A minibinder against a C2 domain protein from Conidiobolus coronatus

The surface this binder covers is a patch of beta sheet rich in lysine, bordered by a loop that carries a methionine and a leucine side by side. It belongs to a C2 domain-containing protein from Conidiobolus coronatus, and the sequence here may be just one domain of it.

Target sequence: MTKILVDVIAARNLKGEDGLLGKNDPYLQLKVGNMLTGQKHKTKTHKNVGSQVDFGESFEFDVHENDDLKVRLYDDDTIMDDKIGEAKIPLRGLFEHGQLQSWFPLGEGSKCNGEVLLNIHT

The binder has 70 residues, with three helices and a long, acidic loop between the second and third.

Starting binder: QPLSRQEQIERLAELIERQMSDDEIWNAIKRYLGGGGGDDDDDDDNAWWFDDDDAIAFEAAQLVYNRRNQ

In silico complex, binder last:
């Protein structure tokens, strides 16, 4: 087990749920592991944002080299939260290079609903 | 060669058998069957979402629980 930090910096190019003059209330959920061993965190909700948001939050995880970091971006709705998108980030590159920083796509190809900037380091 | 789903279940079951009590296993099973996010000890916003890795863990937990309670 190695302690890592995940800096949740920003999200960009977010697509609104309805696609019109959509305003999102985004928050990011992060997890490592499964229901028996799992670690989870979430950011605060940022109200009334357009296609871009700054988070500026950091979370600690205890991980193994072969773990994945999984993230989901939600639009916080009074009735029901809608998933904007998700990503699965293998942590092996972190253990090879000491740091991973990238805009991670929230979805694949034309189904990408935005990107999240994470800095993942030991 | 990637492990099949069944092989993943069996390997996790071996770890559960060695490391978890019946109470811990039963509590995990109840959490999964209760739909994850609706449990009384967590906020809905902080609820654990379940994916295929969790389904594998659930099946492994069931396997161990059933073996011990025959």
């Amino acid at each position: 087990m190695t302690k890592i930090l995940v800096d949740v910096i920003a999200a960009r190019n977010l697509k609104g749920e309805d696609g019109l003059l959509g305003k999102n209330d985004p928050y990011l959920q992060l997890k490592v592991g499964n229901m028996l061993t799992g670690q989870k965190h979430k950011t605060k909700t940022h109200k009334n944002v357009g296609s871009q948001v700054d988070f500026g939050e950091s979370f600690e995880f205890d991980v193994h080299e072969n773990d994945d970091l999984k993230v989901r971006l939600y639009d916080d709705d009074t009735i029901m939260d809608d998933k904007i998108g998700e990503a699965k980030i293998p942590l092996r590159g972190l253990f090879e290079h000491g740091q991973l920083q990238s805009w991670f796509p929230l979805g694949e190809g034309s189904k990408c609903n935005g990107e999240v900037l994470l800095n993942i380091h030991t | 060669q990637p492990l099949s789903r069944q092989e993943q279940i069996e390997r996790l079951a071996e770890l559960i058998e060695r490391q978890m009590s019946d109470d811990e296993i039963w509590n995990a099973i109840k959490r999964y069957l209760g739909g994850g996010g609706g449990d009384d000890d967590d906020d809905d916003d902080n609820a654990w979402w379940f994916d295929d890795d969790d389904a594998i863990a659930f099946e492994a937990a069931q396997l161990v629980y059933n073996r011990r309670n025959q």

All structures and outcomes here are computed, so effects on binding are presumably fair estimates, but none has been measured.

At the start, the binder's helices gather around target Met35 and Leu36. Its loop lays Trp48 and Trp49 on the sheet, and its Asp51, Asp53 and Asp54 form salt bridges with target Lys31, Lys70 or both. Each step changes binder residues in the current lead, the best design so far.

The first step changes tyrosine 32 to leucine and tryptophan 48 to glutamine, and predicted affinity stays about level. Leu32 rests on target Met35 as the tyrosine did, while Gln48 gives up the tryptophan's contacts with target Lys31, Gln39 and Lys40. The binder shifts, bringing its Leu12 onto target Leu36, which may offset the losses. The starting design remains the current lead.

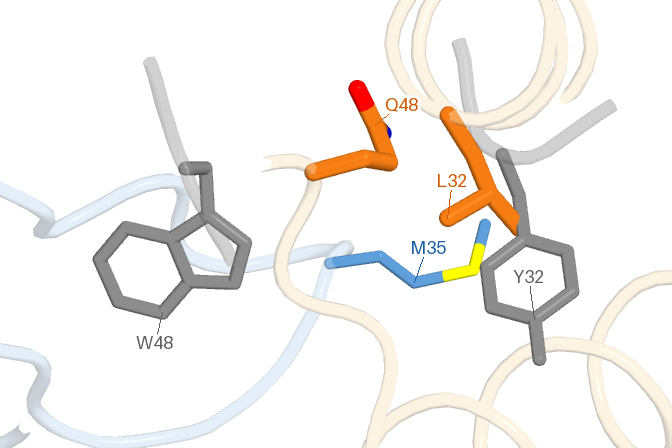
Tryptophan 48 to glutamine and tyrosine 32 to leucine with target Met35, the old binder overlaid on the new pose, showing old side chains in gray, new ones in orange and target residues in blue. In every panel, a dashed line is a polar contact in that particular model; the text counts only contacts that most of the models share.

With tryptophan 49 to tyrosine and alanine 57 to glycine, predicted affinity falls. Trp49 lay across target Gln29, Lys31, Lys70, Val71 and Arg72, and Ala57, in the third helix, sat against target Asn34, Met35 and Leu36. The variant cannot be placed reliably. A smaller ring may cover the sheet less well, or glycine may loosen the helix.

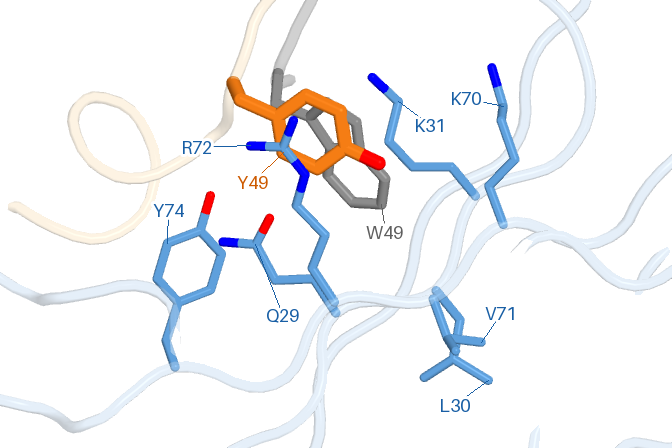
Tryptophan 49 to tyrosine beside target Gln29, Lys31, Lys70 and Arg72.

Next come alanine 28 to arginine, glycine 38 to lysine and alanine 47 to valine, and the modelled interface improves. Ala28, in the second helix, only grazed the target loop, whereas Arg28 lies against target Leu36 and hydrogen bonds to its backbone. Val47 turns a glancing contact with target Gln29 into a backbone hydrogen bond, and Lys38 has no stable partner at this stage. The pose also shifts, bringing binder Ile29 onto target Leu36. The credit cannot be divided, and all three changes enter the current lead.

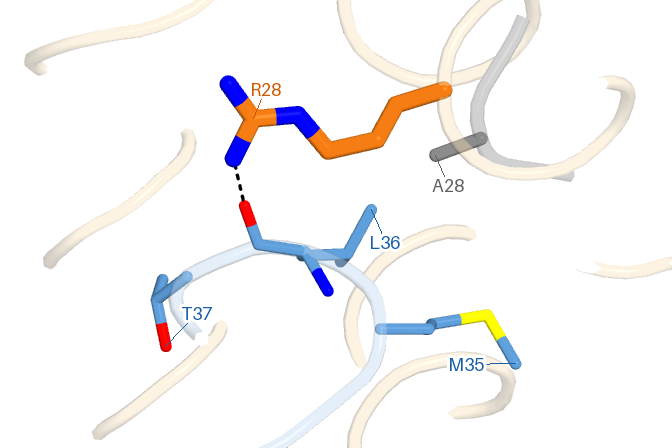
Alanine 28 to arginine near target Met35, Leu36 and Thr37, with the old binder overlaid on the new pose.

Changing aspartate 52 to glutamate and aspartate 53 to tyrosine is expected to hurt badly. Both sit early in the third helix, where Asp52 had no lasting contact and Asp53 paired with target Lys70. No dependable binding mode emerges, and the loss of that salt bridge is a plausible cause.

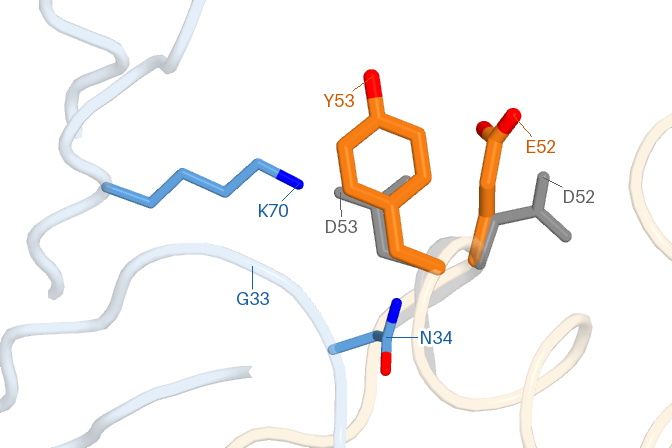
Aspartate 53 to tyrosine and aspartate 52 to glutamate near target Gly33, Asn34 and Lys70.

Isoleucine 16 to methionine, together with leucine 33 to tryptophan, makes predicted affinity fall sharply. Ile16, in the first helix, touched target Leu36, and Leu33, in the second, just brushed target Met35. The variant's placement is uncertain. The bulky tryptophan may disturb how the helices fit around the target loop.

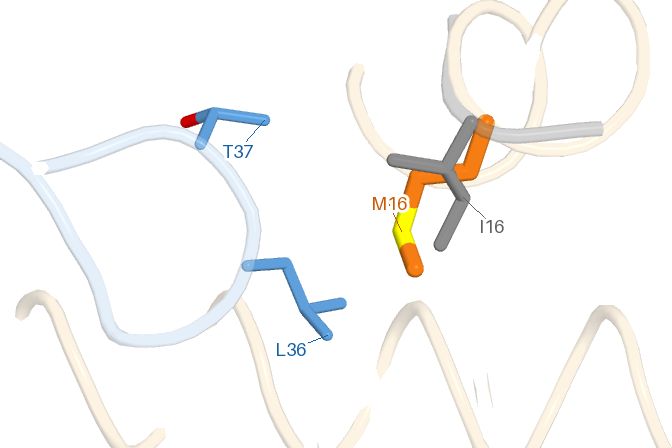
Isoleucine 16 to methionine near target Leu36 and Thr37, with the variant overlaid on the earlier pose.

The next step changes asparagine 46 to tyrosine and alanine 61 to leucine, and the modelled interface deteriorates markedly. In the binder loop, Asn46 lay on target Tyr27 and hydrogen bonded to target Lys42, Asp76 and Asp81; here Tyr46 meets only Lys42. Leu61, in the third helix, presses on target Met35 and Leu36, where alanine hardly reached, and binder Ile29 loses its contact with Leu36. Either change could be responsible, and neither is kept.

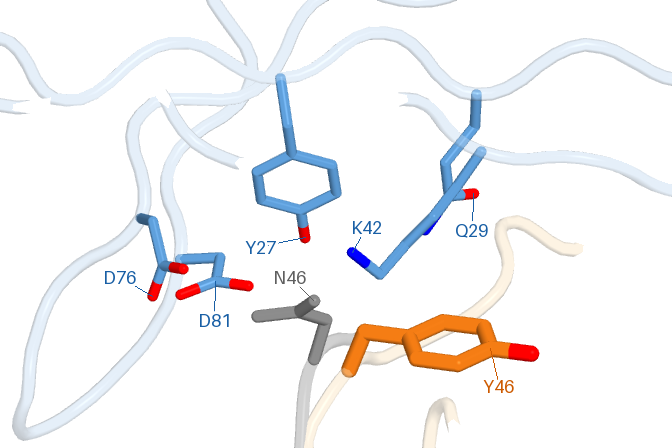
Asparagine 46 to tyrosine among target Tyr27, Lys42, Asp76 and Asp81.

After aspartate 41 to lysine, tryptophan 49 to aspartate and phenylalanine 50 to tyrosine, predicted affinity falls steeply. Position 41 has no regular target partner either way. Asp49 makes a backbone hydrogen bond to target Arg72 but loses the tryptophan's broad packing, and Tyr50 only skims target Met35, on which the phenylalanine rested. Even beside basic residues, a negative charge seems a poor substitute for the large ring.

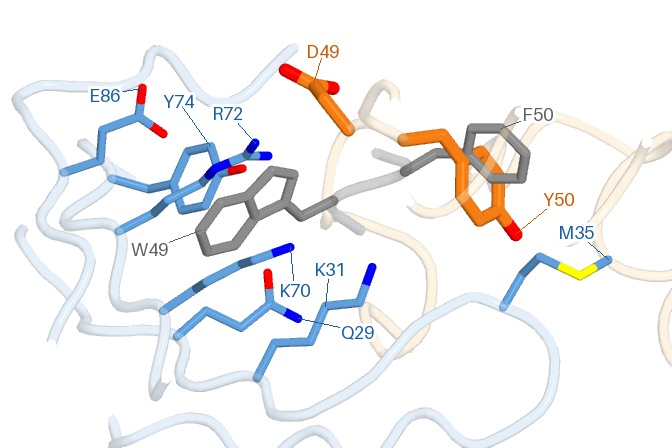
Tryptophan 49 to aspartate and phenylalanine 50 to tyrosine with target Lys31, Met35, Lys70 and Arg72.

Tryptophan 48 to histidine with aspartate 51 to methionine is expected to hurt a great deal. Trp48 covered target Gln29, Lys40 and Lys42, while Asp51 bridged target Lys31 and Lys70. The new contacts cannot be read with confidence, but methionine has no charge to offer those lysines, and histidine has less surface than tryptophan.

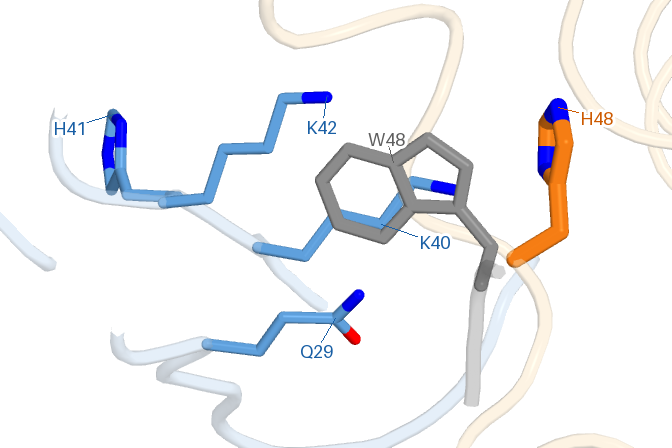
Tryptophan 48 to histidine near target Gln29, Lys40, His41 and Lys42, with the variant overlaid on the earlier pose.

With glutamine 19 to arginine and aspartate 45 to glycine, predicted affinity rises strongly. Neither position, in the first helix and the loop respectively, holds a steady target contact before or after, so direct contacts do not explain the gain. Elsewhere, binder Ile25 settles on target Leu36 and binder Trp48 on target Lys31, although some backbone hydrogen bonds are lost. Perhaps a more flexible, less acidic loop seats more easily. Both changes join the current lead.

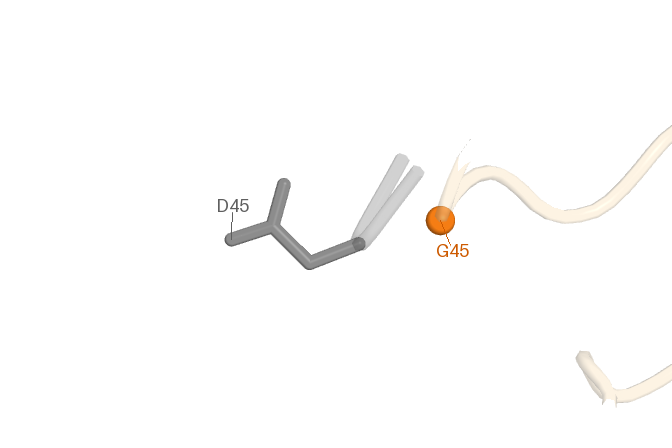
Aspartate 45 to glycine, with no target residue near enough to be drawn.

The following step changes valine 47 to methionine and tryptophan 48 to glutamate, and the modelled interface deteriorates. Met47 loses the backbone hydrogen bond to target Gln29. Glu48 gains a salt bridge to target Lys40, which apparently does not repay that loss and the removal of a ring spanning target Gln29, Lys31, Lys40, His41 and Lys42.

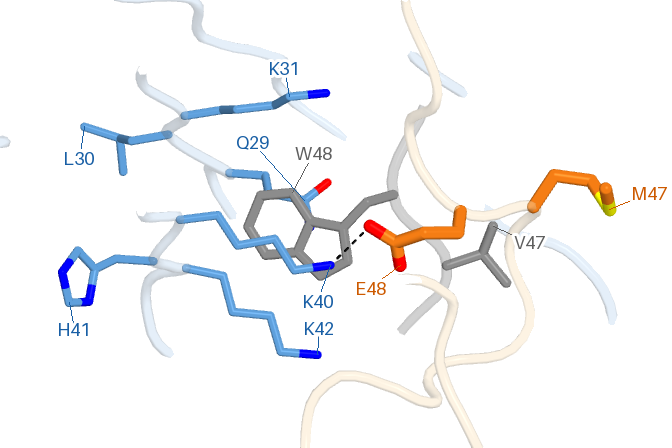
Tryptophan 48 to glutamate and valine 47 to methionine beside target Gln29, Lys31, Lys40 and Lys42.

Arginine 28 to methionine, tryptophan 48 to asparagine and tryptophan 49 to glutamine bring a large fall in predicted affinity. Met28 still touches target Leu36 but drops the hydrogen bond to its backbone. In a shifted pose, Asn48 hydrogen bonds to target Arg72, and Gln49 to target Gln29, Lys31, Arg72 and Tyr74, while binder Ile25 and Ile29 leave the target loop. The new polar contacts seem unable to replace the lost hydrophobic packing.

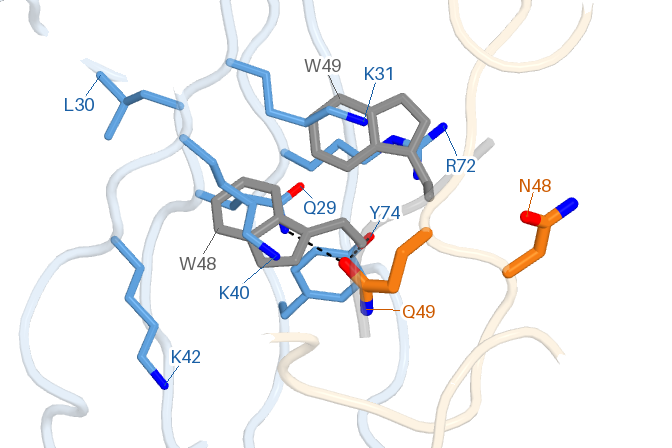
Tryptophan 49 to glutamine and tryptophan 48 to asparagine with target Gln29, Lys31, Arg72 and Tyr74.

Changing alanine 57 to leucine and alanine 61 to leucine is expected to hurt severely. Ala57 fitted against target Asn34, Met35 and Leu36, and Ala61, a helical turn along, just reached Leu36. No convincing complex is predicted, suggesting that this face of the helix has little room to spare.

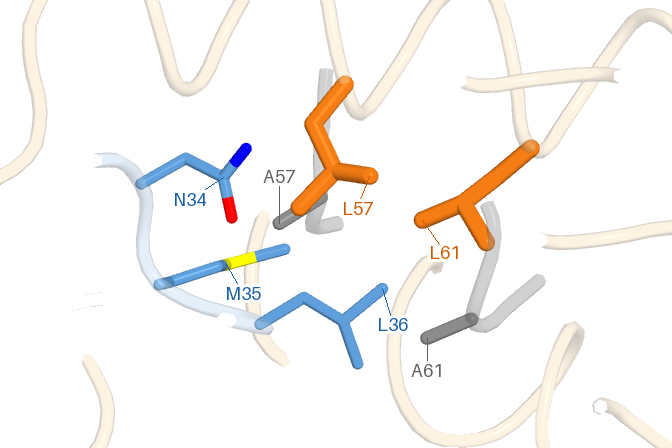
Alanine 57 to leucine and alanine 61 to leucine opposite target Asn34, Met35 and Leu36.

With leucine 12 to tyrosine and asparagine 46 to methionine, the modelled interface deteriorates greatly. Tyr12, in the first helix, gains a hydrogen bond to target Asn34, which leucine scarcely touched. Met46 lies against target Gln29 and Lys42 but lacks the asparagine's hydrogen bonds to target Tyr27, Lys42 and Asp81. This polar corner probably prefers a side chain that can hydrogen bond.

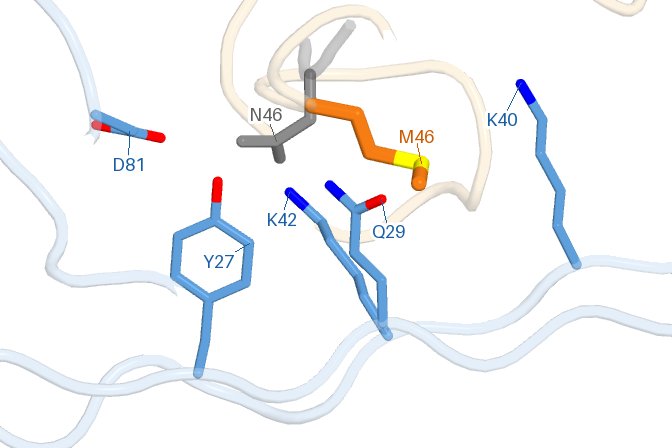
Asparagine 46 to methionine among target Tyr27, Gln29, Lys42 and Asp81.

Next are aspartate 51 to tyrosine and aspartate 54 to glutamine, and predicted affinity falls a long way. Asp51 paired with target Lys31 and Lys70, while Asp54 paired with Lys31 and hydrogen bonded to the backbone of target Met35. The binder finds no well-defined position, plausibly because those lysines lose acidic partners.

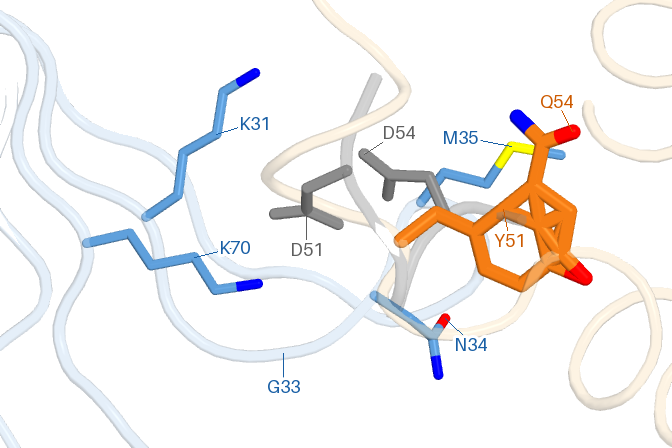
Aspartate 51 to tyrosine and aspartate 54 to glutamine near target Lys31, Met35 and Lys70.

Alanine 57 to leucine, now with alanine 61 to valine, is expected to hurt heavily. The alanines faced the target loop around Leu36, and without them the docking is again uncertain. A smaller replacement at 61 brings no rescue, which casts suspicion on Leu57, although branched valine also suits a helix less well than alanine.

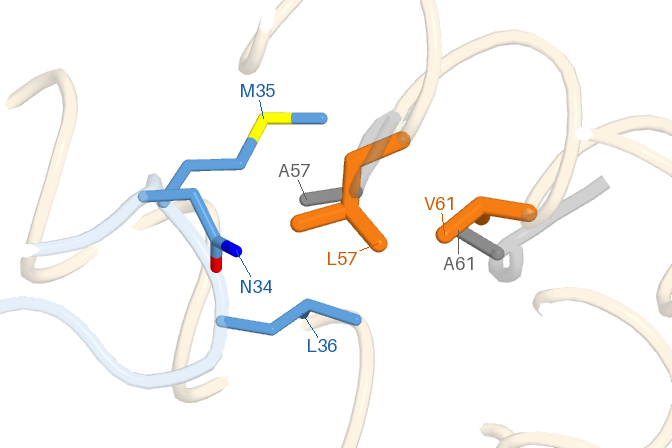
Alanine 57 to leucine and alanine 61 to valine opposite target Asn34, Met35 and Leu36.

With glycine 37 to proline and asparagine 46 to tyrosine, predicted affinity rises. Tyr46 keeps the packing against target Tyr27 and Lys42, and trades the asparagine's hydrogen bonds for packing and a hydrogen bond with target Asp76. Pro37, like the glycine, has no settled target contact, though it may stiffen the loop. The same tyrosine fared poorly alongside Leu61, so that leucine or the earlier background may have been the trouble. Both changes pass into the current lead.

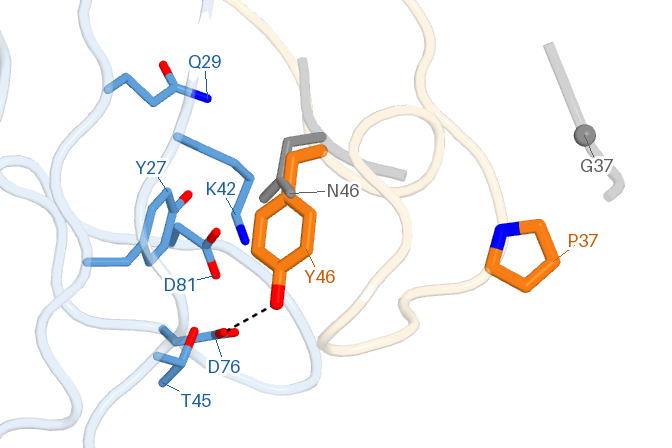
Asparagine 46 to tyrosine and glycine 37 to proline with target Tyr27, Lys42, Asp76 and Asp81.

On changing tryptophan 48 to arginine and tryptophan 49 to leucine, the modelled interface deteriorates sharply. Arg48 leaves the tryptophan's site around target Lys40 and makes backbone hydrogen bonds to target Arg72 and Tyr74. Leu49 still touches target Lys31 and Arg72 but no longer Lys70 or Val71, and binder Tyr46 loses its packing on target Tyr27 and Lys42. The flat rings seem to help hold the loop in register.

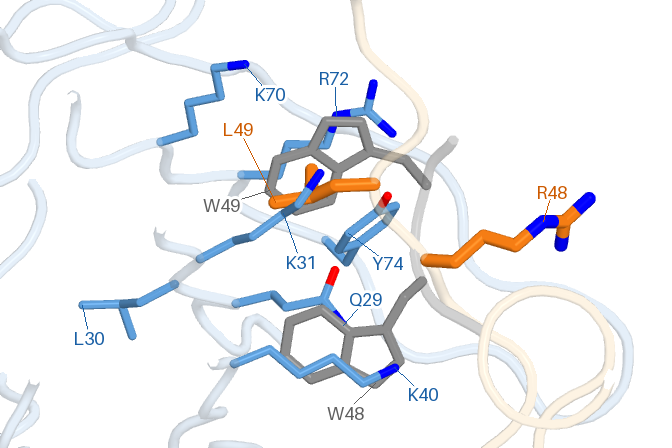
Tryptophan 48 to arginine and tryptophan 49 to leucine with target Gln29, Lys31, Lys40, Arg72 and Tyr74.

The best design overall carries glutamine 19 to arginine, alanine 28 to arginine, glycine 37 to proline, glycine 38 to lysine, aspartate 45 to glycine, asparagine 46 to tyrosine and alanine 47 to valine. Its predicted affinity is far above that of the start, and its interface is modelled with confidence.

Final binder: QPLSRQEQIERLAELIERRMSDDEIWNRIKRYLGGGPKDDDDDDGYVWWFDDDDAIAFEAAQLVYNRRNQ

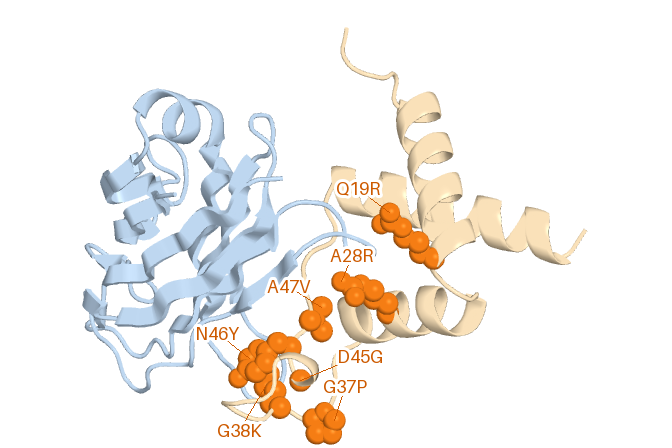
The whole final complex, with the target in pale blue, the binder in pale orange and side chains that differ from the start as orange spheres.

On this target's sheet, the predictions favor large aromatic side chains with acidic ones nearby. Binder Trp48 and Trp49 lie along the target's long basic side chains, backbone hydrogen bonds tie binder Val47 and Trp49 to target Gln29 and Lys31, and binder Asp51, Asp53 and Asp54 answer the charges of target Lys31 and Lys70. Around target Met35 and Leu36, they favor a hydrophobic cradle of binder Ile25, Ile29, Tyr32, Phe50 and Phe58, with Arg28 reaching the target backbone and alanine kept at 57 and 61. Near the target's acidic Asp76 and Asp81, they favor a residue at binder position 46 that both packs and hydrogen bonds, and binder Lys38 ends up forming salt bridges with both.

The things to avoid are polar or smaller replacements for the tryptophans, loss of the lysine-facing aspartates, and added bulk at 57 and 61. Replacing Trp48 is tolerated only in the starting design, alongside Leu32. Because every step combines changes, these preferences for single positions remain inferences from the predictions.